Student: What is the target, and where does the antibody sit on it?

Tutor: It is a STAS/SEC14 domain-containing protein from Erythrobacteraceae, possibly just one domain of it. The site spans helical surfaces and neighbouring loops. All structures and outcomes here are computed, so they are plausible but unconfirmed by measurement.

Student: The target sequence is: MAITDRIVSARLNEEHGELHYRCGGLWDEHSIDELFDCLNRASEPLVRARKPIYALGDFTTAMPQVRATAEKIGAHLRNAKEFGLERMAIYGAPILMRMQYKRFAPDVNVEFFDTKGQALNWLREGR

The starting antibody Fv, numbered sequentially along each chain, is: VH: QVQLQQSGAELVRPGTSVKISCKASGYILTRLIIGWVKQRPGHGLEWIGDINPKDGLTNYNEKFKGKATLTADTSSSTAYMQLSSLTSEDSAVYFCATRNRLGEYWGQGTTLTVSS VL: DIQMTQSSSSFSVSLGDRTTITCKASEDILPYLAWFQQKPGNAPRLLISGASFLQTGVPSRFSGSGSGKDYTLSITSLQTEDVATYYCQQNAGSSSTFGGGTKLEIK

Computed backbone of the complex, before any changes:
């Protein structure tokens, strides 16, 4: 079983101005750059337009990362906030991943949900 | 848009503490990350740290741990930096700053003079 | 901490010339590099974020480039108002750092 197999995909939902992404597996401080590049490329139209970014993360296969990788994730999220990330709704994350996110990414407006529907409702609230 | 207004210049004695304020207007403080920067003449810019006022969590430059303490009061829309155990090396201009998708905003600077 | 080195502390350039200012990081920081302009008595002004993303209101004669550890701020057709000190800043690590600055002067 390859639970540590890295997956990342991202797409822009133009109807709602949303970045929908999925990530999972075990990364390291070098390979995590591929995840960031995927997210940055997908969000580029919104960044160029200086529009707010509303992100929906599918973390159903996500797992805790080693400290160095978690710190790079935190830095990426801080930068994403500067480029317009307004909200991040994450669903399906294991409890340990939620705890790690809160420790290393305190700078972002991120919330965790059990279901995609709950995440989308929160992400779209107040337009 | 966002405006950051800092407290005025300070003249203090070595060994004391000072608290510099940074009042945000034009935006909700809890949606900002407030950074602090030191500038001594001839020494360029040094990042001190930042604070997320929503949860009070901070990141510090290791050089400034134990020297600087960052706090925020959401009810007054004000971030604070306390500098302790002051020496002449702490004499500088101190800035608060924040950045979002629309721009970057700096306070006017607070000059701190630690008398020798 | 990630160290940022600006090897040139000052340049003398002629009006209308093209100039470049370089910045080297101690580790890979792409794209989390910013360029600032600062004139005496003023707060720094953000020119470029994300290595190459020009900020609103900044003249198009400014541009940024680079990857990995090596980054460049380019100014074409230098104007008198471009006389300033320029700093790079990284935001890739858990703490941020500035380069030492490069002062741009008119010959």
């Amino acid at each position: 079983m390859a639970i540590t197999d890295r997956i990342v995909s991202a797409r822009l939902n133009e109807e709602h101005g949303e970045l929908h992404y999925r990530c999972g597996g075990l990364w390291d401080e070098h390979s995590i750059d591929e995840l960031f590049d995927c997210l940055n490329r997908a969000s580029e139209p919104l960044v160029r337009a200086r529009k707010p970014i509303y992100a929906l993360g599918d973390f159903t296969t996500a797992m805790p990362q080693v400290r160095a990788t978690a710190e790079k994730i935190g830095a990426h999220l801080r930068n994403a906030k500067e480029f317009g990330l307004e909200r991040m709704a994450i669903y399906g994350a294991p409890i340990l991943m939620r705890m790690q996110y809160k420790r290393f990414a305190p700078d972002v407006n991120v919330e965790f949900f059990d279901t995609k529907g709950q995440a989308l409702n929160w992400l779209r609230e107040g337009r | 848009q966002v405006q950051l207004q800092q407290s005025g210049a300070e003249l203090v004695r070595p060994g004391t503490s000072v608290k510099i304020s940074c009042k945000a207007s034009g935006y909700i403080l809890t949606r900002l990350i407030i950074g602090w920067v030191k500038q001594r003449p001839g020494h360029g810019l040094e990042w001190i740290g930042d604070i997320n006022p929503k949860d009070g969590l901070t990141n510090y430059n290791e050089k400034f741990k134990g020297k600087a303490t960052l706090t925020a009061d959401t009810s007054s829309s004000t971030a604070y930096m306390q500098l302790s155990s002051l020496t002449s090396e702490d004499s500088a201009v101190y800035f608060c700053a924040t950045r979002n998708r629309l721009g970057e905003y700096w306070g006017q600077g607070t000059t701190l003079t630690v008398s020798s | 901490d990630i160290q940022m080195t600006q090897s040139s502390s000052s340049f003398s350039v002629s009006l209308g010339d093209r100039t470049t200012i370089t910045c080297k990081a101690s580790e890979d920081i792409l794209p989390y590099l910013a360029w600032f302009q600062q004139k005496p008595g003023n707060a720094p002004r953000l020119l470029i974020s994300g290595a190459s993303f020009l900020q609103t209101g900044v003249p198009s004669r400014f541009s940024g480039s680079g990857s990995g550890k090596d980054y460049t701020l380019s100014i074409t057709s230098l104007q008198t108002e471009d006389v300033a000190t320029y700093y790079c800043q990284q935001n890739a690590g858990s703490s941020s750092t500035f380069g030492g600055g490069t002062k741009l002067e008119i010959k």

The first round is light-chain Tyr32Ile. The tyrosine rests against target His76 and Asn79. True or false: this weakens predicted binding.

Tutor: True, it is predicted to weaken, and the model cannot place the variant reliably. Isoleucine probably cannot replace the ring's broad surface.

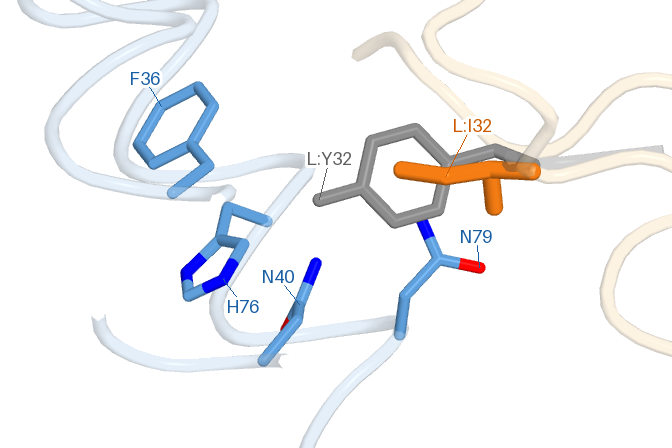
Light-chain Tyr32Ile, overlaid on the earlier pose near target His76 and Asn79, with the old side chain gray, the new one orange and target residues blue. In every panel, a dashed line is a polar contact in that particular model; the text counts only contacts that most of the models share.

Student: Take heavy-chain Arg99His and Asn100Met with light-chain Leu54Gln. Arg99 forms a salt bridge with target Glu82, Asn100 grazes it, and Leu54's backbone hydrogen-bonds to target Arg50. Would this variant be preferred?

Tutor: No, the starting design is predicted to bind better. No dependable pose emerges. Histidine, shorter and mostly neutral, may give up the salt bridge, though the three edits cannot be separated.

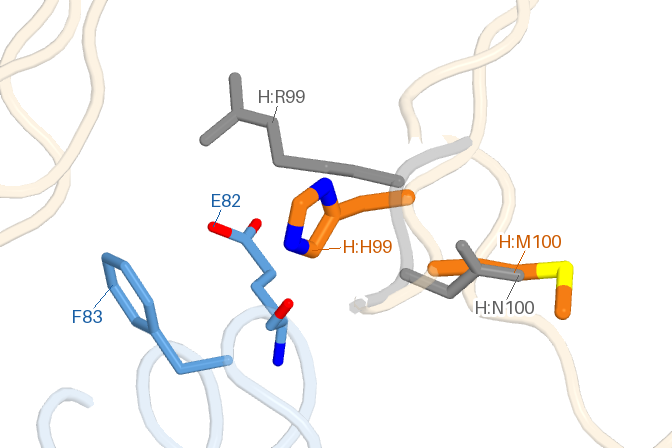
Heavy-chain Arg99His and Asn100Met, overlaid on the earlier pose near target Glu82 and Phe83.

Student: Suppose we built heavy-chain Asn52Tyr with light-chain Phe53Tyr and Ser94Tyr. Asn52 lies against target Asp107, Phe53 against Val47, Arg48, Arg50 and Phe83, and Ser94 brushes Arg78. Would it beat the starting design?

Tutor: Probably not; it is expected to fall short. Its placement is uncertain. The added bulk could crowd the interface, but no single tyrosine can be blamed.

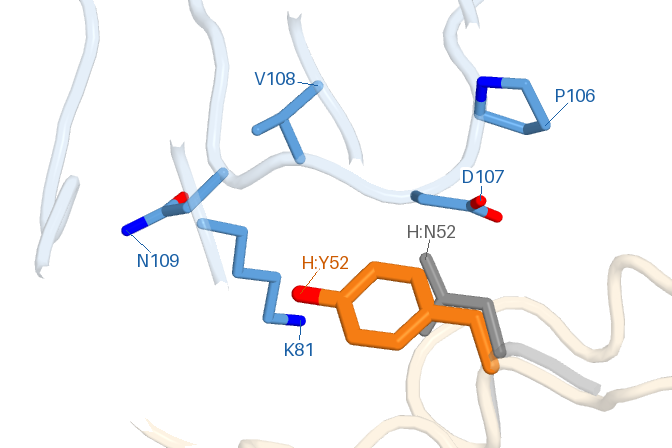
Heavy-chain Asn52Tyr, overlaid on the earlier pose near target Lys81, Pro106 and Asp107.

Student: Heavy-chain Arg31, in CDR-H1, only skims target Lys81. What happens with Arg31Tyr?

Tutor: Predicted binding deteriorates, with no settled pose. So faint a contact doesn't explain the loss.

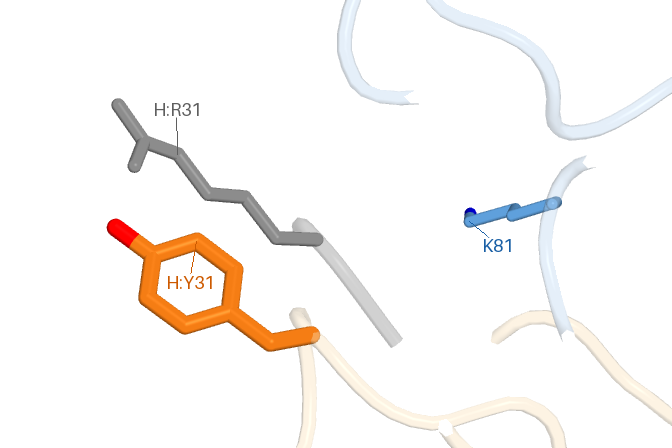
Heavy-chain Arg31Tyr beside target Lys81.

Student: Now heavy-chain Leu32Met, Asn52Arg and Arg101Ser. Leu32 has no lasting contact, and Asn52 meets target Asp107. Arg101 nestles among target Arg50, Lys51, Pro52 and Gly84, hydrogen-bonds to the backbones of Arg50 and Glu82, and pairs with Glu86. True or false: modelled binding weakens.

Tutor: True, and the modelled pose becomes unreliable. Tiny serine cannot span what Arg101 covers, which makes it the likeliest cause, though the other edits may contribute.

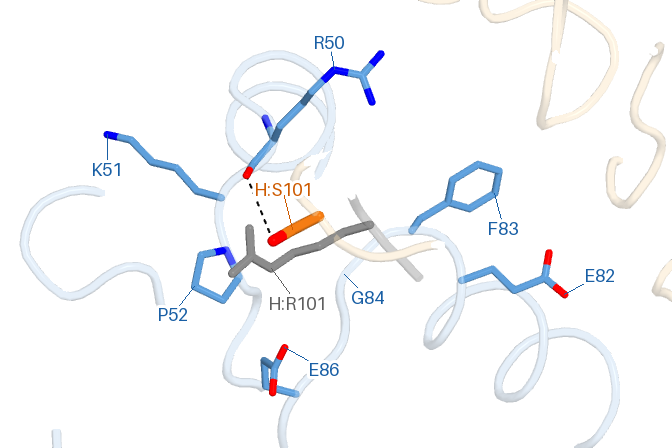
Heavy-chain Arg101Ser among target Arg50, Lys51, Pro52, Glu82, Gly84 and Glu86.

Student: Consider heavy-chain Asn59Ser with light-chain Pro31Tyr and Tyr32Arg. Asn59 grazes target Arg78, Pro31 grazes Asn40, and Tyr32 lies on His76 and Asn79. Would this be preferred?

Tutor: No, the predictions favor the starting design and leave this variant's position unclear. Losing the ring at light-chain 32 may again matter, as might removing the loop's stiffening proline.

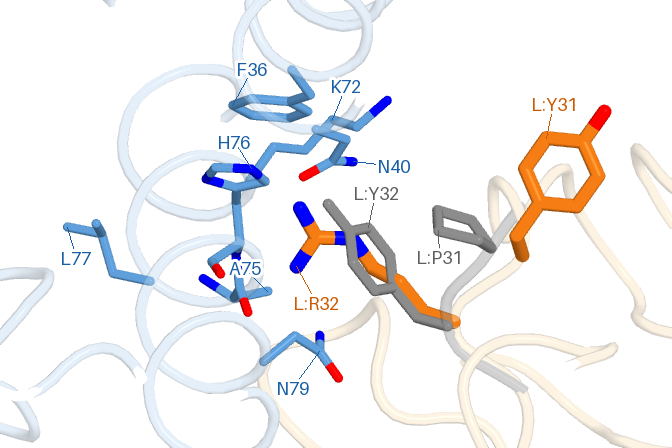
Light-chain Tyr32Arg and Pro31Tyr, overlaid on the earlier pose near target Asn40, His76 and Asn79.

Student: Heavy-chain Leu102, in CDR-H3, hardly reaches target Arg50. If Leu102Ala were built, would it come out ahead?

Tutor: Probably not; it is predicted to trail, without a trustworthy pose. Target contacts don't account for that. Perhaps leucine supports the loop carrying Arg99 and Arg101.

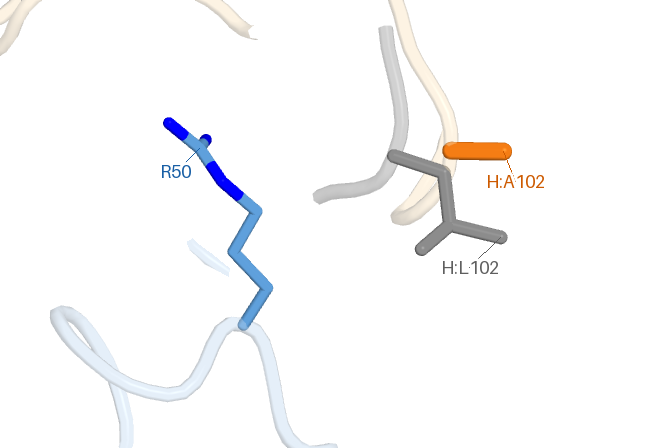
Heavy-chain Leu102Ala, overlaid on the earlier pose near target Arg50.

Student: Light-chain Ala92, in CDR-L3, lightly touches target Ala75. What does Ala92Leu do?

Tutor: Binding probably deteriorates, and the model settles on no clear arrangement. There may be too little room for leucine beside that helix.

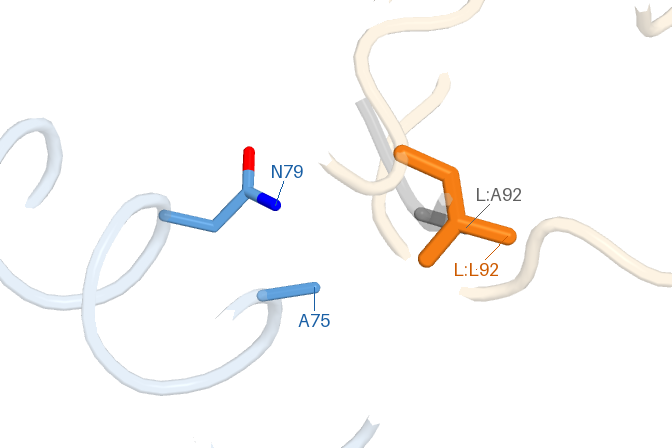
Light-chain Ala92Leu near target Ala75 and Asn79.

Student: Next come heavy-chain Asn52Asp and Leu57His with light-chain Asn91Ser. Asn52 sits against target Asp107, Leu57 against Pro106, and Asn91's backbone hydrogen-bonds to Asn79. True or false: predicted binding weakens.

Tutor: False, it is predicted to become far stronger, making this the best design so far. Asp52 forms a salt bridge with target Lys81, though it also lies near the like-charged Asp107. His57 still rests on Pro106, and Ser91 adds a second hydrogen bond to Asn79. The new polar contacts plausibly help, but the credit belongs to the set.

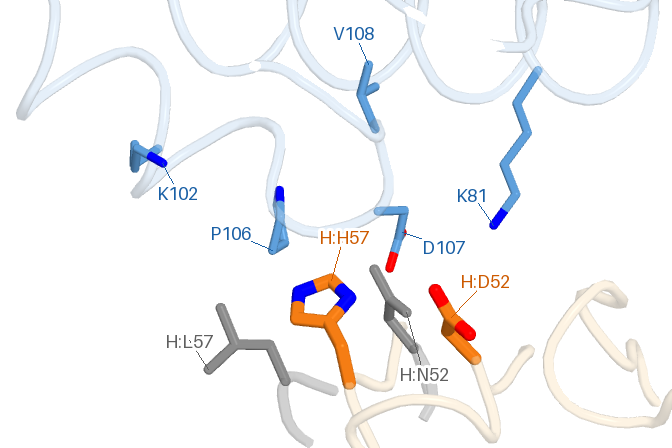
Heavy-chain Asn52Asp and Leu57His near target Lys81, Pro106 and Asp107.

Student: In that design, heavy-chain Asp55 in CDR-H2 is also close to target Asp107. Would Asp55Asn be preferred?

Tutor: Yes, it is predicted to bind better, and it is carried forward. Asn55 hydrogen-bonds to the backbone of target Pro106. Heavy-chain His57 gains a hydrogen bond to Asp107 and Ile33 packs against Lys81, while Asp52 loses its salt bridge. A neutral amide probably relieves repulsion while keeping the shape.

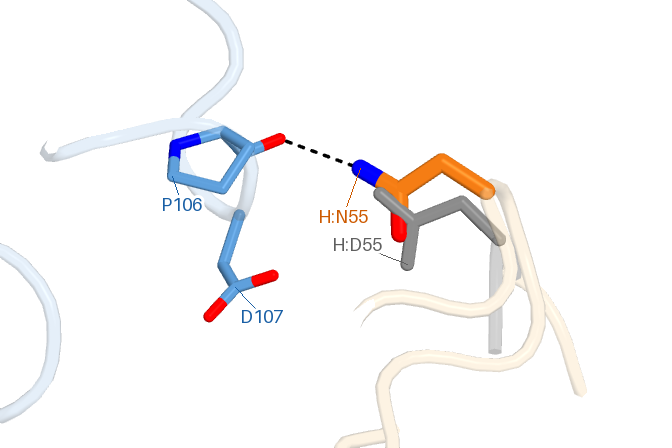
Heavy-chain Asp55Asn beside target Pro106 and Asp107.

Student: Light-chain Phe53, in CDR-L2, now covers target Val47, Arg48 and Arg50. Assuming Phe53Arg were built, would it beat the best design so far?

Tutor: Probably not; it is expected to bind less well. Arg53 touches target Val47 and Phe83, but stops packing against Arg48 and Arg50 and brings positive charge near Arg50. A neutral ring likely suits those arginines better.

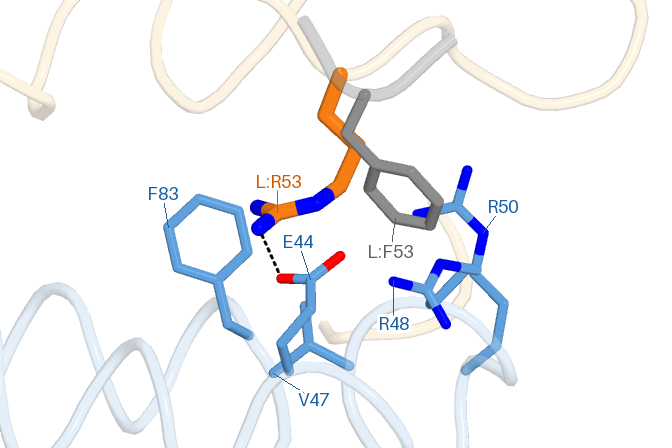
Light-chain Phe53Arg among target Val47, Arg48, Arg50 and Phe83.

Student: What happens with heavy-chain Ile33Val, His57Leu and Arg101Tyr? Ile33 contacts target Lys81 and Asp107. His57 touches Pro106 and hydrogen-bonds to Asp107. Arg101 lies on Pro52 and Gly84 and bonds to the backbones of Arg50 and Glu82.

Tutor: Predicted binding deteriorates sharply, and no convincing pose remains. Valine offers less surface, leucine cannot make histidine's hydrogen bond, and tyrosine may fit poorly in arginine's place. Any of these could contribute.

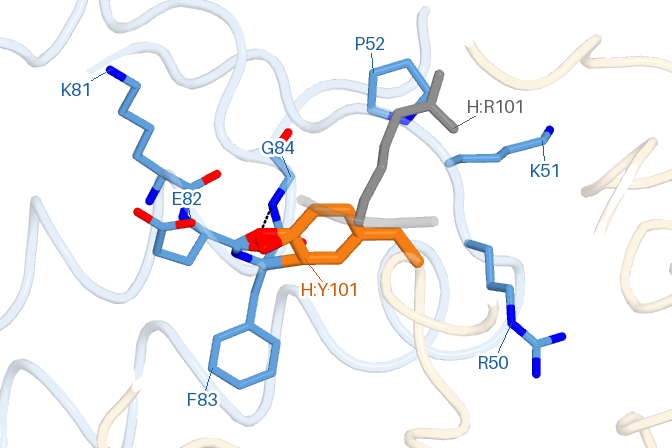
Heavy-chain Arg101Tyr near target Arg50, Pro52, Glu82 and Gly84.

Student: Take light-chain Gln55Glu, Ser94Pro and Ser96Lys. Gln55 brushes target Arg50, Ser94 brushes Arg78, and Ser96 has no consistent partner. True or false: these weaken modelled binding.

Tutor: False, modelled binding strengthens, and this becomes the best design so far. Glu55 forms a salt bridge with target Arg50 and Lys96 forms one with Glu82, while Pro94 still only skims Arg78. Matching charges probably helps, although no edit is tested alone.

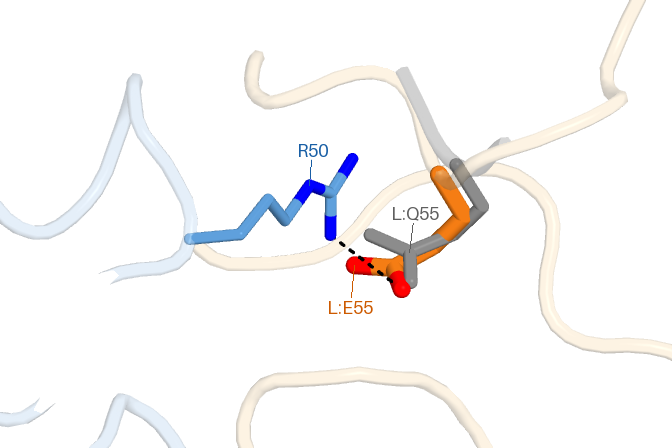
Light-chain Gln55Glu beside target Arg50.

Student: Would heavy-chain Ile33Tyr and Leu102Ile with light-chain Tyr32Phe be preferred? Ile33 meets target Lys81 and Asp107, and Leu102 grazes Arg50. Tyr32 rests on His76 and Asn79, and now hydrogen-bonds to Asn40 and His76.

Tutor: No, the best design so far is predicted to bind far better. Phe32 keeps the packing but loses both hydrogen bonds, and Ile102 still grazes Arg50. Tyr33 spreads across target Arg78, Lys81, Glu82 and Asp107, hydrogen-bonding to the last. Heavy-chain Asp50 and Asp52 gain salt bridges to Arg78 and Lys81 respectively, while light-chain Lys96 ends up near the like-charged Arg78. That repulsion, the missing hydroxyl or crowding may outweigh the extra contacts.

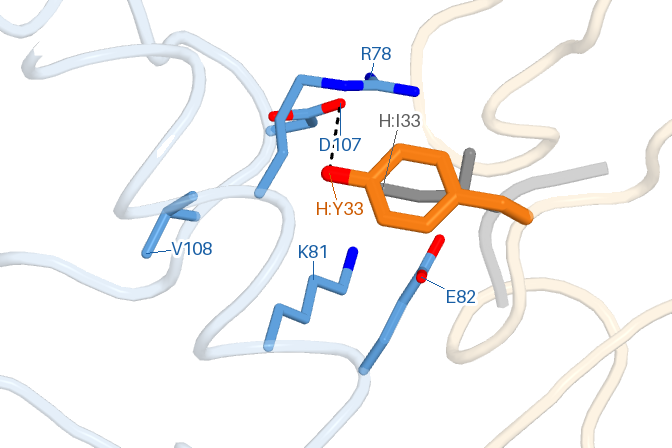
Heavy-chain Ile33Tyr among target Arg78, Lys81, Glu82 and Asp107.

Student: Heavy-chain Asn100 just reaches target Glu82. If Asn100Gln were built, would it beat the best design so far?

Tutor: Probably not; it is predicted to fall short. Gln100 makes the same faint contact, while heavy-chain Asp50 gains a salt bridge to target Arg78 and Arg101 a backbone hydrogen bond to Arg50. These contacts leave the decline unexplained.

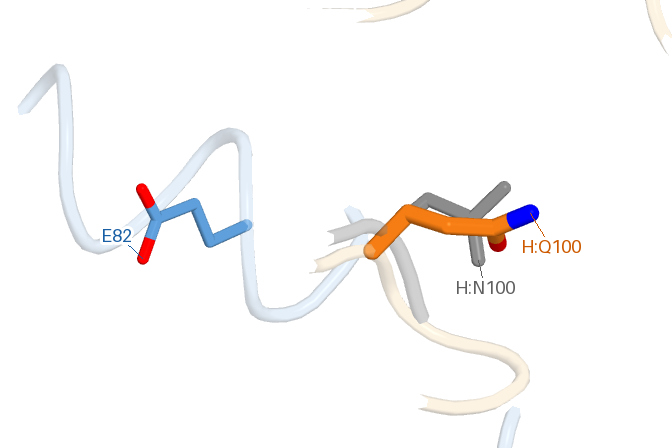
Heavy-chain Asn100Gln beside target Glu82.

Student: Which design is best overall?

Tutor: The one with heavy-chain Asn52Asp, Asp55Asn and Leu57His, plus light-chain Gln55Glu, Asn91Ser, Ser94Pro and Ser96Lys. It is predicted to bind far better than the start, with a confidently modelled interface.

Its sequence is: VH: QVQLQQSGAELVRPGTSVKISCKASGYILTRLIIGWVKQRPGHGLEWIGDIDPKNGHTNYNEKFKGKATLTADTSSSTAYMQLSSLTSEDSAVYFCATRNRLGEYWGQGTTLTVSS VL: DIQMTQSSSSFSVSLGDRTTITCKASEDILPYLAWFQQKPGNAPRLLISGASFLETGVPSRFSGSGSGKDYTLSITSLQTEDVATYYCQQSAGPSKTFGGGTKLEIK

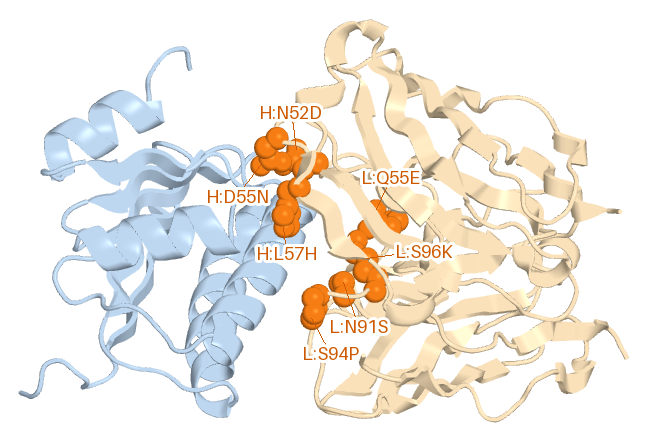
The final complex, with the target pale blue, the binder pale orange and side chains that differ from the start as orange spheres.

Student: So what does this target want from a binder?

Tutor: The predictions favor complementary charges: light-chain Glu55 for target Arg50, heavy-chain Arg99 and light-chain Lys96 for Glu82, and heavy-chain Arg31, which pairs with Glu86 in the final model. They favor heavy-chain Arg101 reaching along the target's backbone, and light-chain Phe53 covering Val47, Arg48 and Arg50. Around target His76 and Asn79, they favor the ring and hydroxyl of light-chain Tyr32, with small Ser91 and Ala92. At target Pro106 and Asp107, they favor hydrogen bonding from heavy-chain Asn55 and His57, with Ile33 and Asp52 packing alongside, though several of these choices are tested only in groups.

They argue against negative charge at heavy-chain 55, positive charge at light-chain 53 and bulk at light-chain 92. They also caution against assuming that faintly touching residues, such as heavy-chain Asn100 and Leu102, are free to change.